# Fitting an antibody to ribosome-binding factor A

One tyrosine stands out on this face of ribosome-binding factor A, from a Planctomycetota bacterium. It is the only strand residue in a site otherwise made of helices and loops, where acidic side chains mix with oily ones. Here we compare variants of an antibody Fv against that site, making each mutant from the running best. Every structure and every verdict on binding is computed, and none is measured.

The target sequence: MGERNNRRPDRKTLQLCKQVQHALTFALPETGSDSLLDAYIDEVQPAPDASRLLVSVRTQGDPLEVMQALHANTSRLRSAVAEAITRRKAPELAFQVL

The starting Fv: VH: QVQLQESGPGLVKPSETLSLTCTVSGFSVKEYRLHWVRQAPGKGLEWLGVIPPVGYTNYNTPFTSRLTISVDTSKNQFSLKLSSVTAADTAVYYCARLKKSYFDHWGQGTLVTVSS VL: EIVLTQSPDFQSVTPKEKVTITCRASQSVKKRLHWYQQKPDQSPKLLIKHASTLESGIPSRFSGSGSGTDFTLTINSLEAEDAATYYCQQIKGYIATFGQGTKLEIK

Here is the predicted structure of the unmutated complex.
């Protein structure tokens, strides 16, 4: 019971990850931060479940500037996710720049 | 050195499909939002559409039923297909790379004439 | 869709004079408004990015200003090589638009 549940996220969680990727893809160019304009969402994964997601970001710009801009815009980005999904509470977002 | 170059037939018959390819060098097609822009003779620039690295293509509204933009990562190319062309589609076609919110590199352009 | 309206459509100008071209957006684009120069039979060339930042290699006689909806491209002391068509451009999300263009000719 525990190992199978812990190894594979369910289909609802995977669909949430795709919905979050879509929402963030459209939200990044609207944040007002120029360093996020060249960034794109490579993947969204459970970390470890639907309450907290890992967002992998790629850029041709400076990774440090992108990470700083992501942190400065976390509230806006999480609000965009909340608006796009039908859940009561938007997941927490963790960012990494690849 | 960043370069984009358009290629394809210069003459297309009415009602057929215009097909163009943009070959890029100095960067990967997977890394940037890539656009097609055209310019009818003596007219201004008209944005056609974009293909981002990951995500959805997006097209200028008049072209949504006729336009397809696609990418071939193995050849480092992206392409445009415009179906059911008329003389109004005669133009110079440019591919362009978007950096942040501006086009920093353009191809040389290729003239496509739609004529019987 | 954000419409960009340039003024004037055409201007015949004397060398060494100051030239001003305007671009008005139908809604705010903040500072994400960019200017291009296009000479006959050439592709567009980026002049000014983010309303006022001069692109590398562009002569200092070119400058830009504005924010929100009203933007200006200025050519200080026009030179013969500046005869061209000028375009403003914005992109919001994944939708780009261009102004209709301003053609400058030398008297």
């Amino acid at each position: 019971m525990g190992e199978r549940n812990n190894r594979r996220p369910d289909r609802k969680t995977l669909q949430l990850c795709k919905q979050v990727q879509h929402a963030l893809t459209f939200a990044l160019p609207e944040t007002g931060s120029d360093s996020l304009l060249d960034a794109y969402i490579d993947e969204v994964q459970p970390a470890p479940d639907a309450s907290r997601l890992l967002v992998s970001v790629r850029t041709q710009g400076d990774p440090l500037e992108v990470m700083q801009a992501l942190h400065a815009n976390t509230s806006r980005l999480r609000s965009a996710v909340a608006e796009a999904i039908t859940r009561r509470k938007a997941p927490e977002l963790a960012f990494q720049v690849l | 050195q960043v370069q984009l170059q358009e290629s394809g037939p210069g003459l297309v018959k009415p009602s057929e499909t215009l097909s163009l390819t943009c070959t890029v060098s100095g960067f990967s097609v997977k890394e940037y939002r890539l656009h097609w822009v055209r310019q009818a003779p003596g007219k201004g620039l008209e944005w056609l559409g974009v293909i981002p690295p990951v995500g959805y293509t997006n097209y200028n509204t008049p072209f949504t039923s006729r336009l397809t933009i696609s990418v071939d990562t193995s050849k480092n190319q992206f392409s445009l297909k415009l179906s059911s062309v008329t003389a109004a589609d005669t133009a110079v076609y440019y591919c362009a790379r978007l950096k942040k919110s501006y086009f920093d590199h353009w191809g040389q352009g290729t003239l496509v004439t739609v004529s019987s | 869709e954000i419409v960009l309206t340039q003024s004037p459509d055409f201007q015949s100008v004397t060398p060494k004079e100051k030239v001003t071209i305007t671009c008005r957006a139908s809604q705010s684009v903040k500072k994400r408004l960019h200017w291009y120069q296009q000479k006959p039979d050439q592709s567009p060339k980026l002049l000014i990015k983010h309303a006022s930042t001069l692109e590398s290699g562009i002569p200092s006689r070119f400058s830009g200003s504005g924010s929100g909806t009203d933007f200006t491209l200025t050519i200080n002391s026009l030179e013969a090589e500046d005869a061209a068509t000028y375009y403003c451009q914005q992109i919001k999300g994944y939708i780009a638009t261009f102004g209709q263009g301003t053609k400058l000719e030398i008297k």

HC and LC mark the antibody's heavy and light chains, each numbered sequentially rather than by an antibody scheme.

## 1. HC K99R

HC K99, in CDR-H3, only grazes target D38. With arginine there, the Fv is predicted to bind better, and this mutant becomes the running best. HC R99 forms a salt bridge with the aspartate, probably because its longer, forked side chain reaches a charge that lysine cannot easily engage.

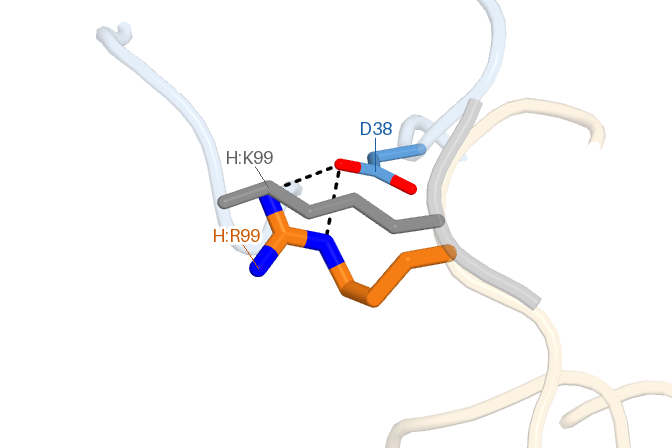
HC K99R beside target D38, with the old side chain gray, the new one orange and the target blue. Only one of the repeated predictions is pictured each time, with dashes for its possible hydrogen bonds; only those that persist from model to model count as bonds in the text.

## 2. LC K92T

In CDR-L3, LC K92 rests against target E30. The calculation strongly disfavors threonine, which makes no lasting contact with the target. Losing a long, positive side chain beside a glutamate is the likely cost in this background.

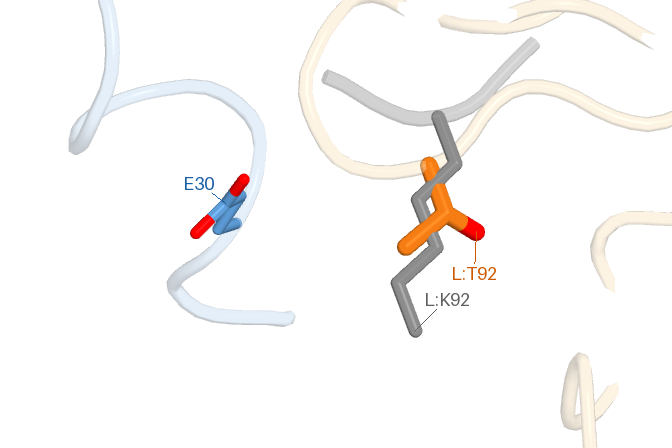
LC K92T and target E30.

## 3. HC E31K/R99L

HC E31, in CDR-H1, hydrogen-bonds through its backbone to target Q60, while HC R99 pairs with target D38. The double mutant is less likely to bind, by the model. HC K31 simply leans on the glutamine, and HC L99 hardly reaches the aspartate. The missing salt bridge is a plausible cause, but the two effects cannot be separated.

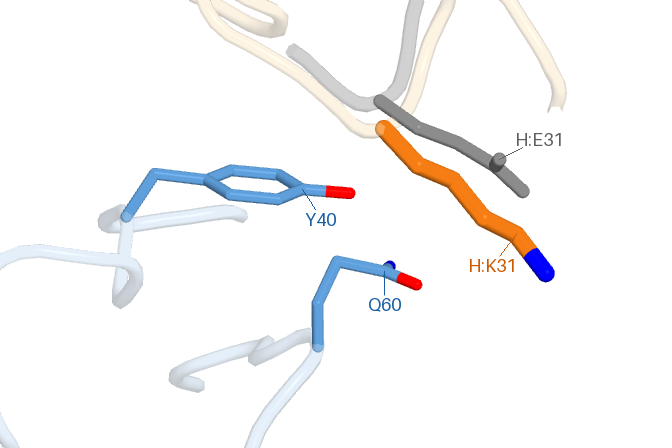
HC E31K with target Y40 and Q60.

## 4. HC K100W

HC K100 of CDR-H3 lies against target L37, and its backbone hydrogen-bonds to target D38. The tryptophan mutant is predicted to bind far worse. The model cannot place it reliably, so there are no new contacts to read. A rigid double ring may not fit where a slender, flexible lysine does.

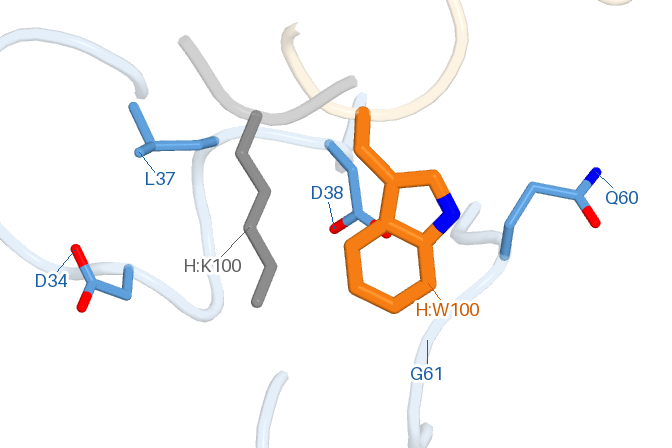
HC K100W among target D34, L37, D38 and Q60.

## 5. HC R33L/P53L

HC R33, in CDR-H1, hydrogen-bonds to the backbone of target L37 and A39, and HC P53, in CDR-H2, sits against target Y40. The pair of leucines is heavily disfavored by the calculation, and no trustworthy arrangement of the complex emerges. A leucine side chain cannot supply arginine's hydrogen bonds or proline's rigidity, so either mutation could be responsible.

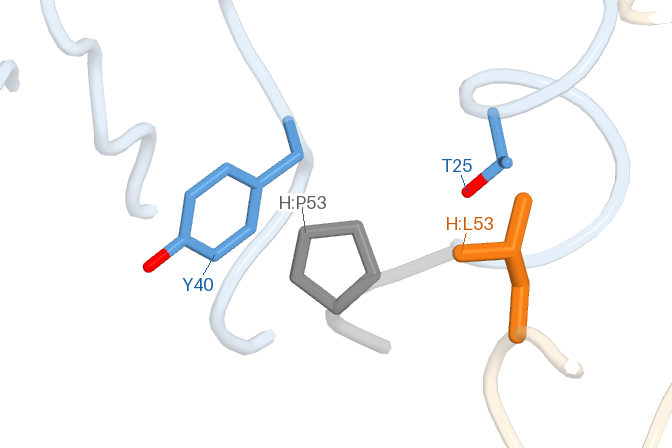
HC P53L, laid onto the earlier design's pose, with target T25 and Y40.

## 6. HC V54G/LC G93R

HC V54 of CDR-H2 touches target Y40, and LC G93 of CDR-L3 makes a backbone hydrogen bond to target E30. This mutant is predicted to bind far better, and both mutations join the running best.

LC R93 keeps the backbone bond and also settles against the glutamate, while LC K92 loses its close contact there. HC G54 just brushes target Q21. Nearby, HC E31, P52 and Y56 gain contacts with target Y40, T25 and Q21, respectively. Glycine may let the heavy chain nestle closer, and arginine suits an acidic neighbor, but neither can be credited alone.

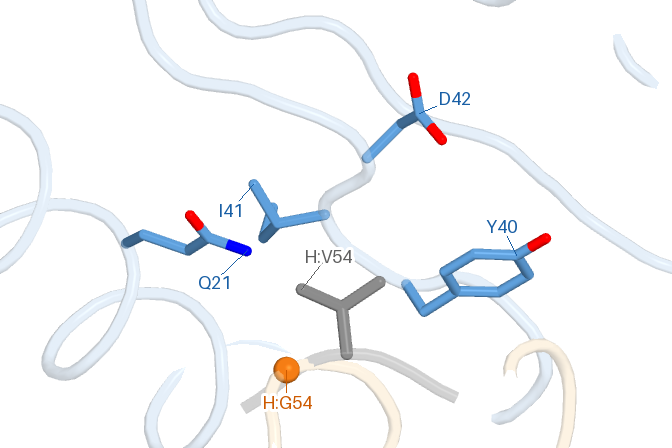
HC V54G with target Q21, Y40, I41 and D42.

## 7. HC R99Y

HC R99 now presses against target D38 as well as forming the salt bridge. Tyrosine makes the Fv less likely to bind, by the model. It still touches the aspartate and hydrogen-bonds to it, but the charge pairing is gone, as is the backbone bond from HC K100. A neutral donor seems an incomplete substitute for arginine.

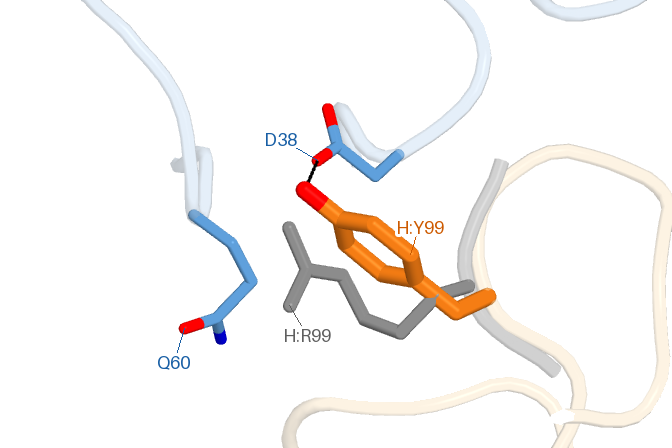
HC R99Y near target D38 and Q60.

## 8. HC R33K

HC R33 donates hydrogen bonds to the backbone of target L37 and A39. With lysine the prediction is about the same, and the running best keeps arginine. HC K33 retains only the bond to target L37, which suggests that a long, positive donor can serve here without making both.

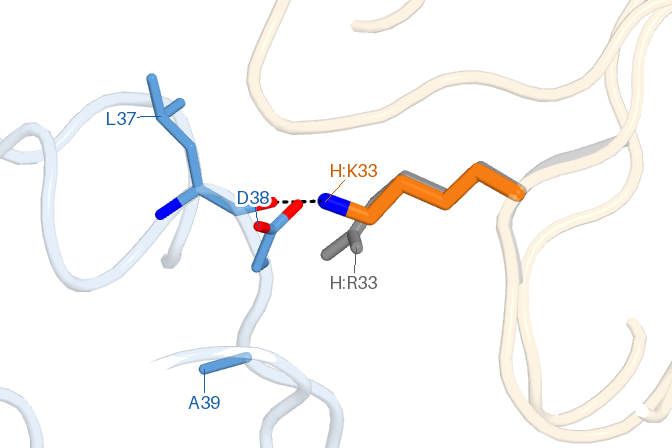
HC R33K alongside target L37, D38 and A39.

## 9. HC Y32T

HC Y32, in CDR-H1, lies against target Q60. Predicted binding is far worse with threonine, which has no stable contact with the target. HC E31 picks up a hydrogen bond to the glutamine, but HC R99 loses its hold on target D38, and LC Y94 loses its bond to the backbone of target T25. The ring may therefore help position the wider interface.

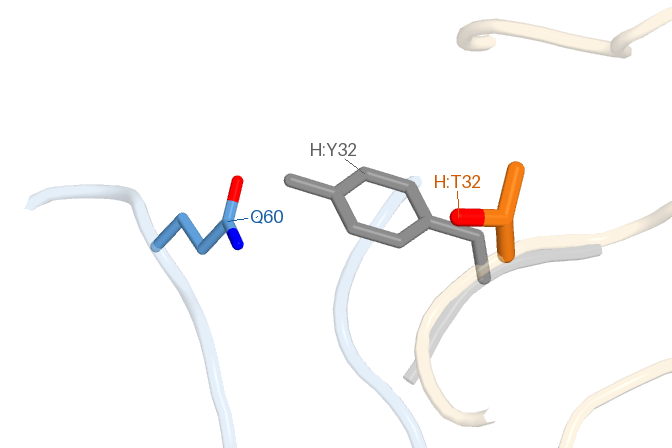
HC Y32T and target Q60.

## 10. HC E31Y

In the running best, HC E31 touches target Y40 and makes a backbone hydrogen bond to target Q60. The calculation disfavors tyrosine here. The first contact survives, but the hydrogen bond does not. Since tyrosine has the same backbone atoms as glutamate, its bulk may be shifting the loop.

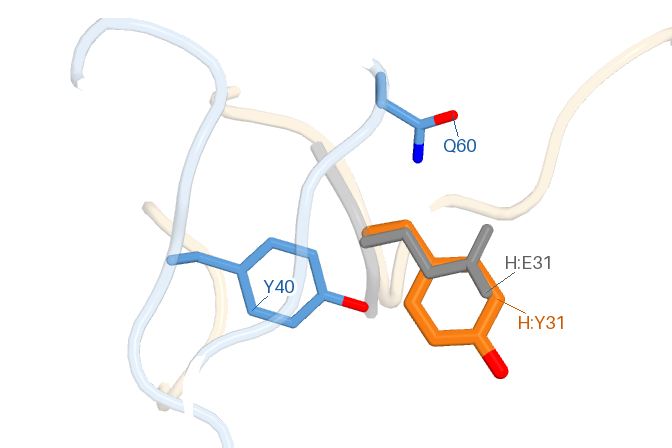
HC E31Y with target Y40 and Q60.

## 11. LC K92V

LC K92 now only skims target E30. Valine leaves predicted binding essentially unchanged and is not carried forward. Its contact with the glutamate is just as faint.

Threonine, of similar size, is costly in mutant 2, but there the lysine rests on target E30. With LC R93 now filling that role, the lysine has probably become dispensable.

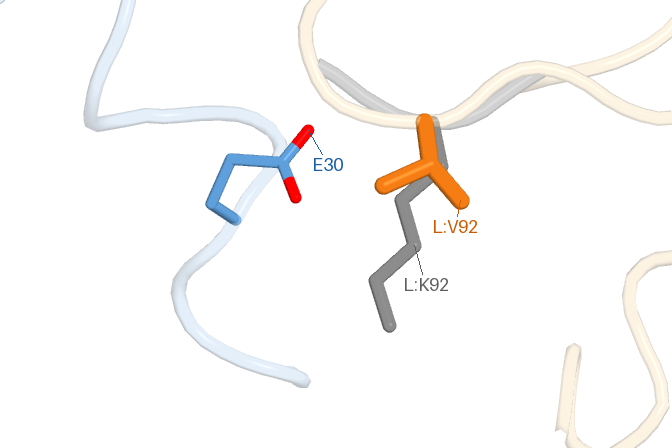
LC K92V beside target E30.

## 12. HC P52Q

HC P52, in CDR-H2, sits against target T25. By the model, the glutamine mutant is about as likely to bind, so the running best stands. HC Q52 lightly brushes target T25 and F26, and LC Y94 no longer nestles against that threonine. Proline's ring appears not to be essential at this position.

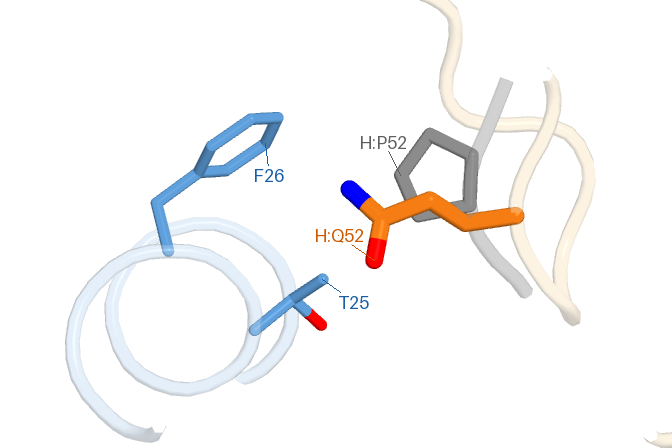
HC P52Q with target T25 and F26.

## 13. HC P53V

The neighboring proline, HC P53, rests on target Y40. Valine is strongly disfavored by the calculation. It lies instead against the helix residues Q21, H22 and T25 of the target.

Other contacts shift too: HC R33 replaces HC E31 against target Y40 and loses its bonds to the backbone of target L37 and A39. New contacts from HC P52 and LC K92 do not make up the difference. The proline probably helps keep the heavy-chain loops aligned with the site.

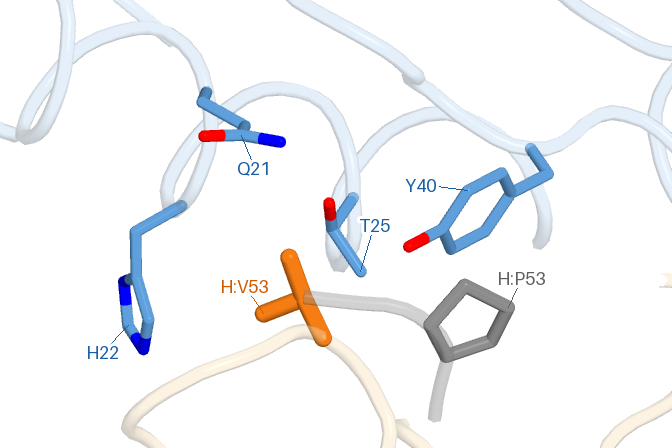
HC P53V among target Q21, H22, T25 and Y40.

## 14. HC P52I

HC P52, still against target T25, this time becomes isoleucine. The mutant is predicted to bind better and takes over as the running best. HC I52 meets target F26, and HC R33 now touches target D38 and hydrogen-bonds to its backbone. In exchange, LC Y94 lets go of target T25, and HC R99 sits less snugly on the aspartate while keeping its salt bridge.

A branched, oily side chain plausibly suits the phenylalanine ring better than compact proline or polar glutamine does.

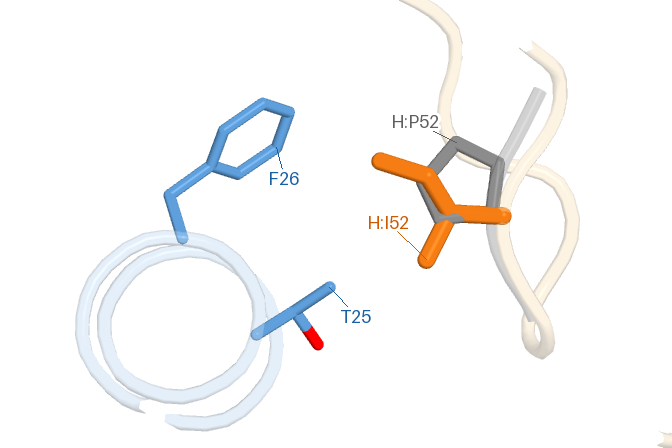
HC P52I with target T25 and F26.

## 15. HC Y32G

HC Y32 now both leans on target Q60 and hydrogen-bonds to it. With glycine, the Fv is less likely to bind, by the model, and the mutation is dropped. HC G32 keeps no regular contact with the target. HC R33 trades its bonds to the backbone of target D38 and A39 for a salt bridge with that aspartate, and HC I52 adds a contact with target T25. As with threonine, removing the ring seems to disturb more than its own contact.

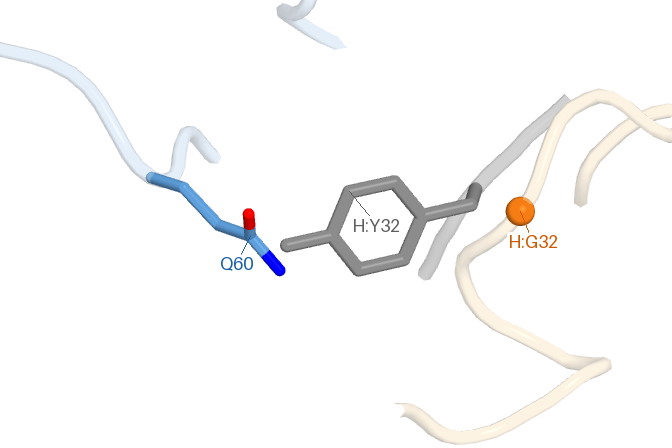
HC Y32G and target Q60.

## The final design

The best design overall is mutant 14, which carries HC P52I/V54G/K99R and LC G93R. It is predicted to bind far better than the start, and its interface is modelled with confidence.

Its sequence: VH: QVQLQESGPGLVKPSETLSLTCTVSGFSVKEYRLHWVRQAPGKGLEWLGVIIPGGYTNYNTPFTSRLTISVDTSKNQFSLKLSSVTAADTAVYYCARLRKSYFDHWGQGTLVTVSS VL: EIVLTQSPDFQSVTPKEKVTITCRASQSVKKRLHWYQQKPDQSPKLLIKHASTLESGIPSRFSGSGSGTDFTLTINSLEAEDAATYYCQQIKRYIATFGQGTKLEIK

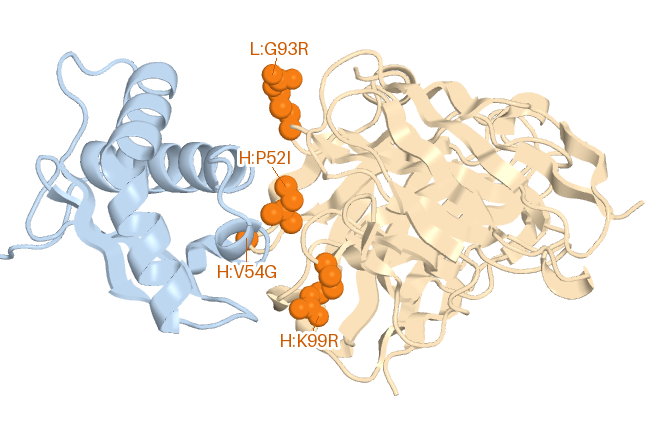
The whole final complex, with the target pale blue, the binder pale orange and the side chains that differ from the start as orange spheres.

## What this target wants

The predictions favor positive side chains and hydrogen-bond donors along the target's acidic stretch. At its center, target D38 takes a salt bridge from HC R99 and a backbone bond from HC K100. HC R33 holds the surrounding target backbone, a job lysine does about as well. On the light chain, LC R32, never varied here, pairs with target D34, while LC R93 bonds through its backbone to target E30.

Around the target's aromatic residues, the model prefers closely fitting nonpolar groups: isoleucine at HC 52 against target F26, and proline at HC 53 against target Y40. HC Y56 and LC Y94, also never varied, add cover over the phenylalanine. Tyrosine is favored at HC 32, facing target Q60, with glutamate beside it at HC 31. Glycine at HC 54 and arginine at LC 93 are favored as a pair, though their separate shares are unknown.

The calculations argue against a bulky ring at HC 100, a neutral residue at HC 99, a small one at HC 32, or replacing the proline at HC 53. They also suggest keeping a long, positive side chain at LC 92 or 93, next to target E30.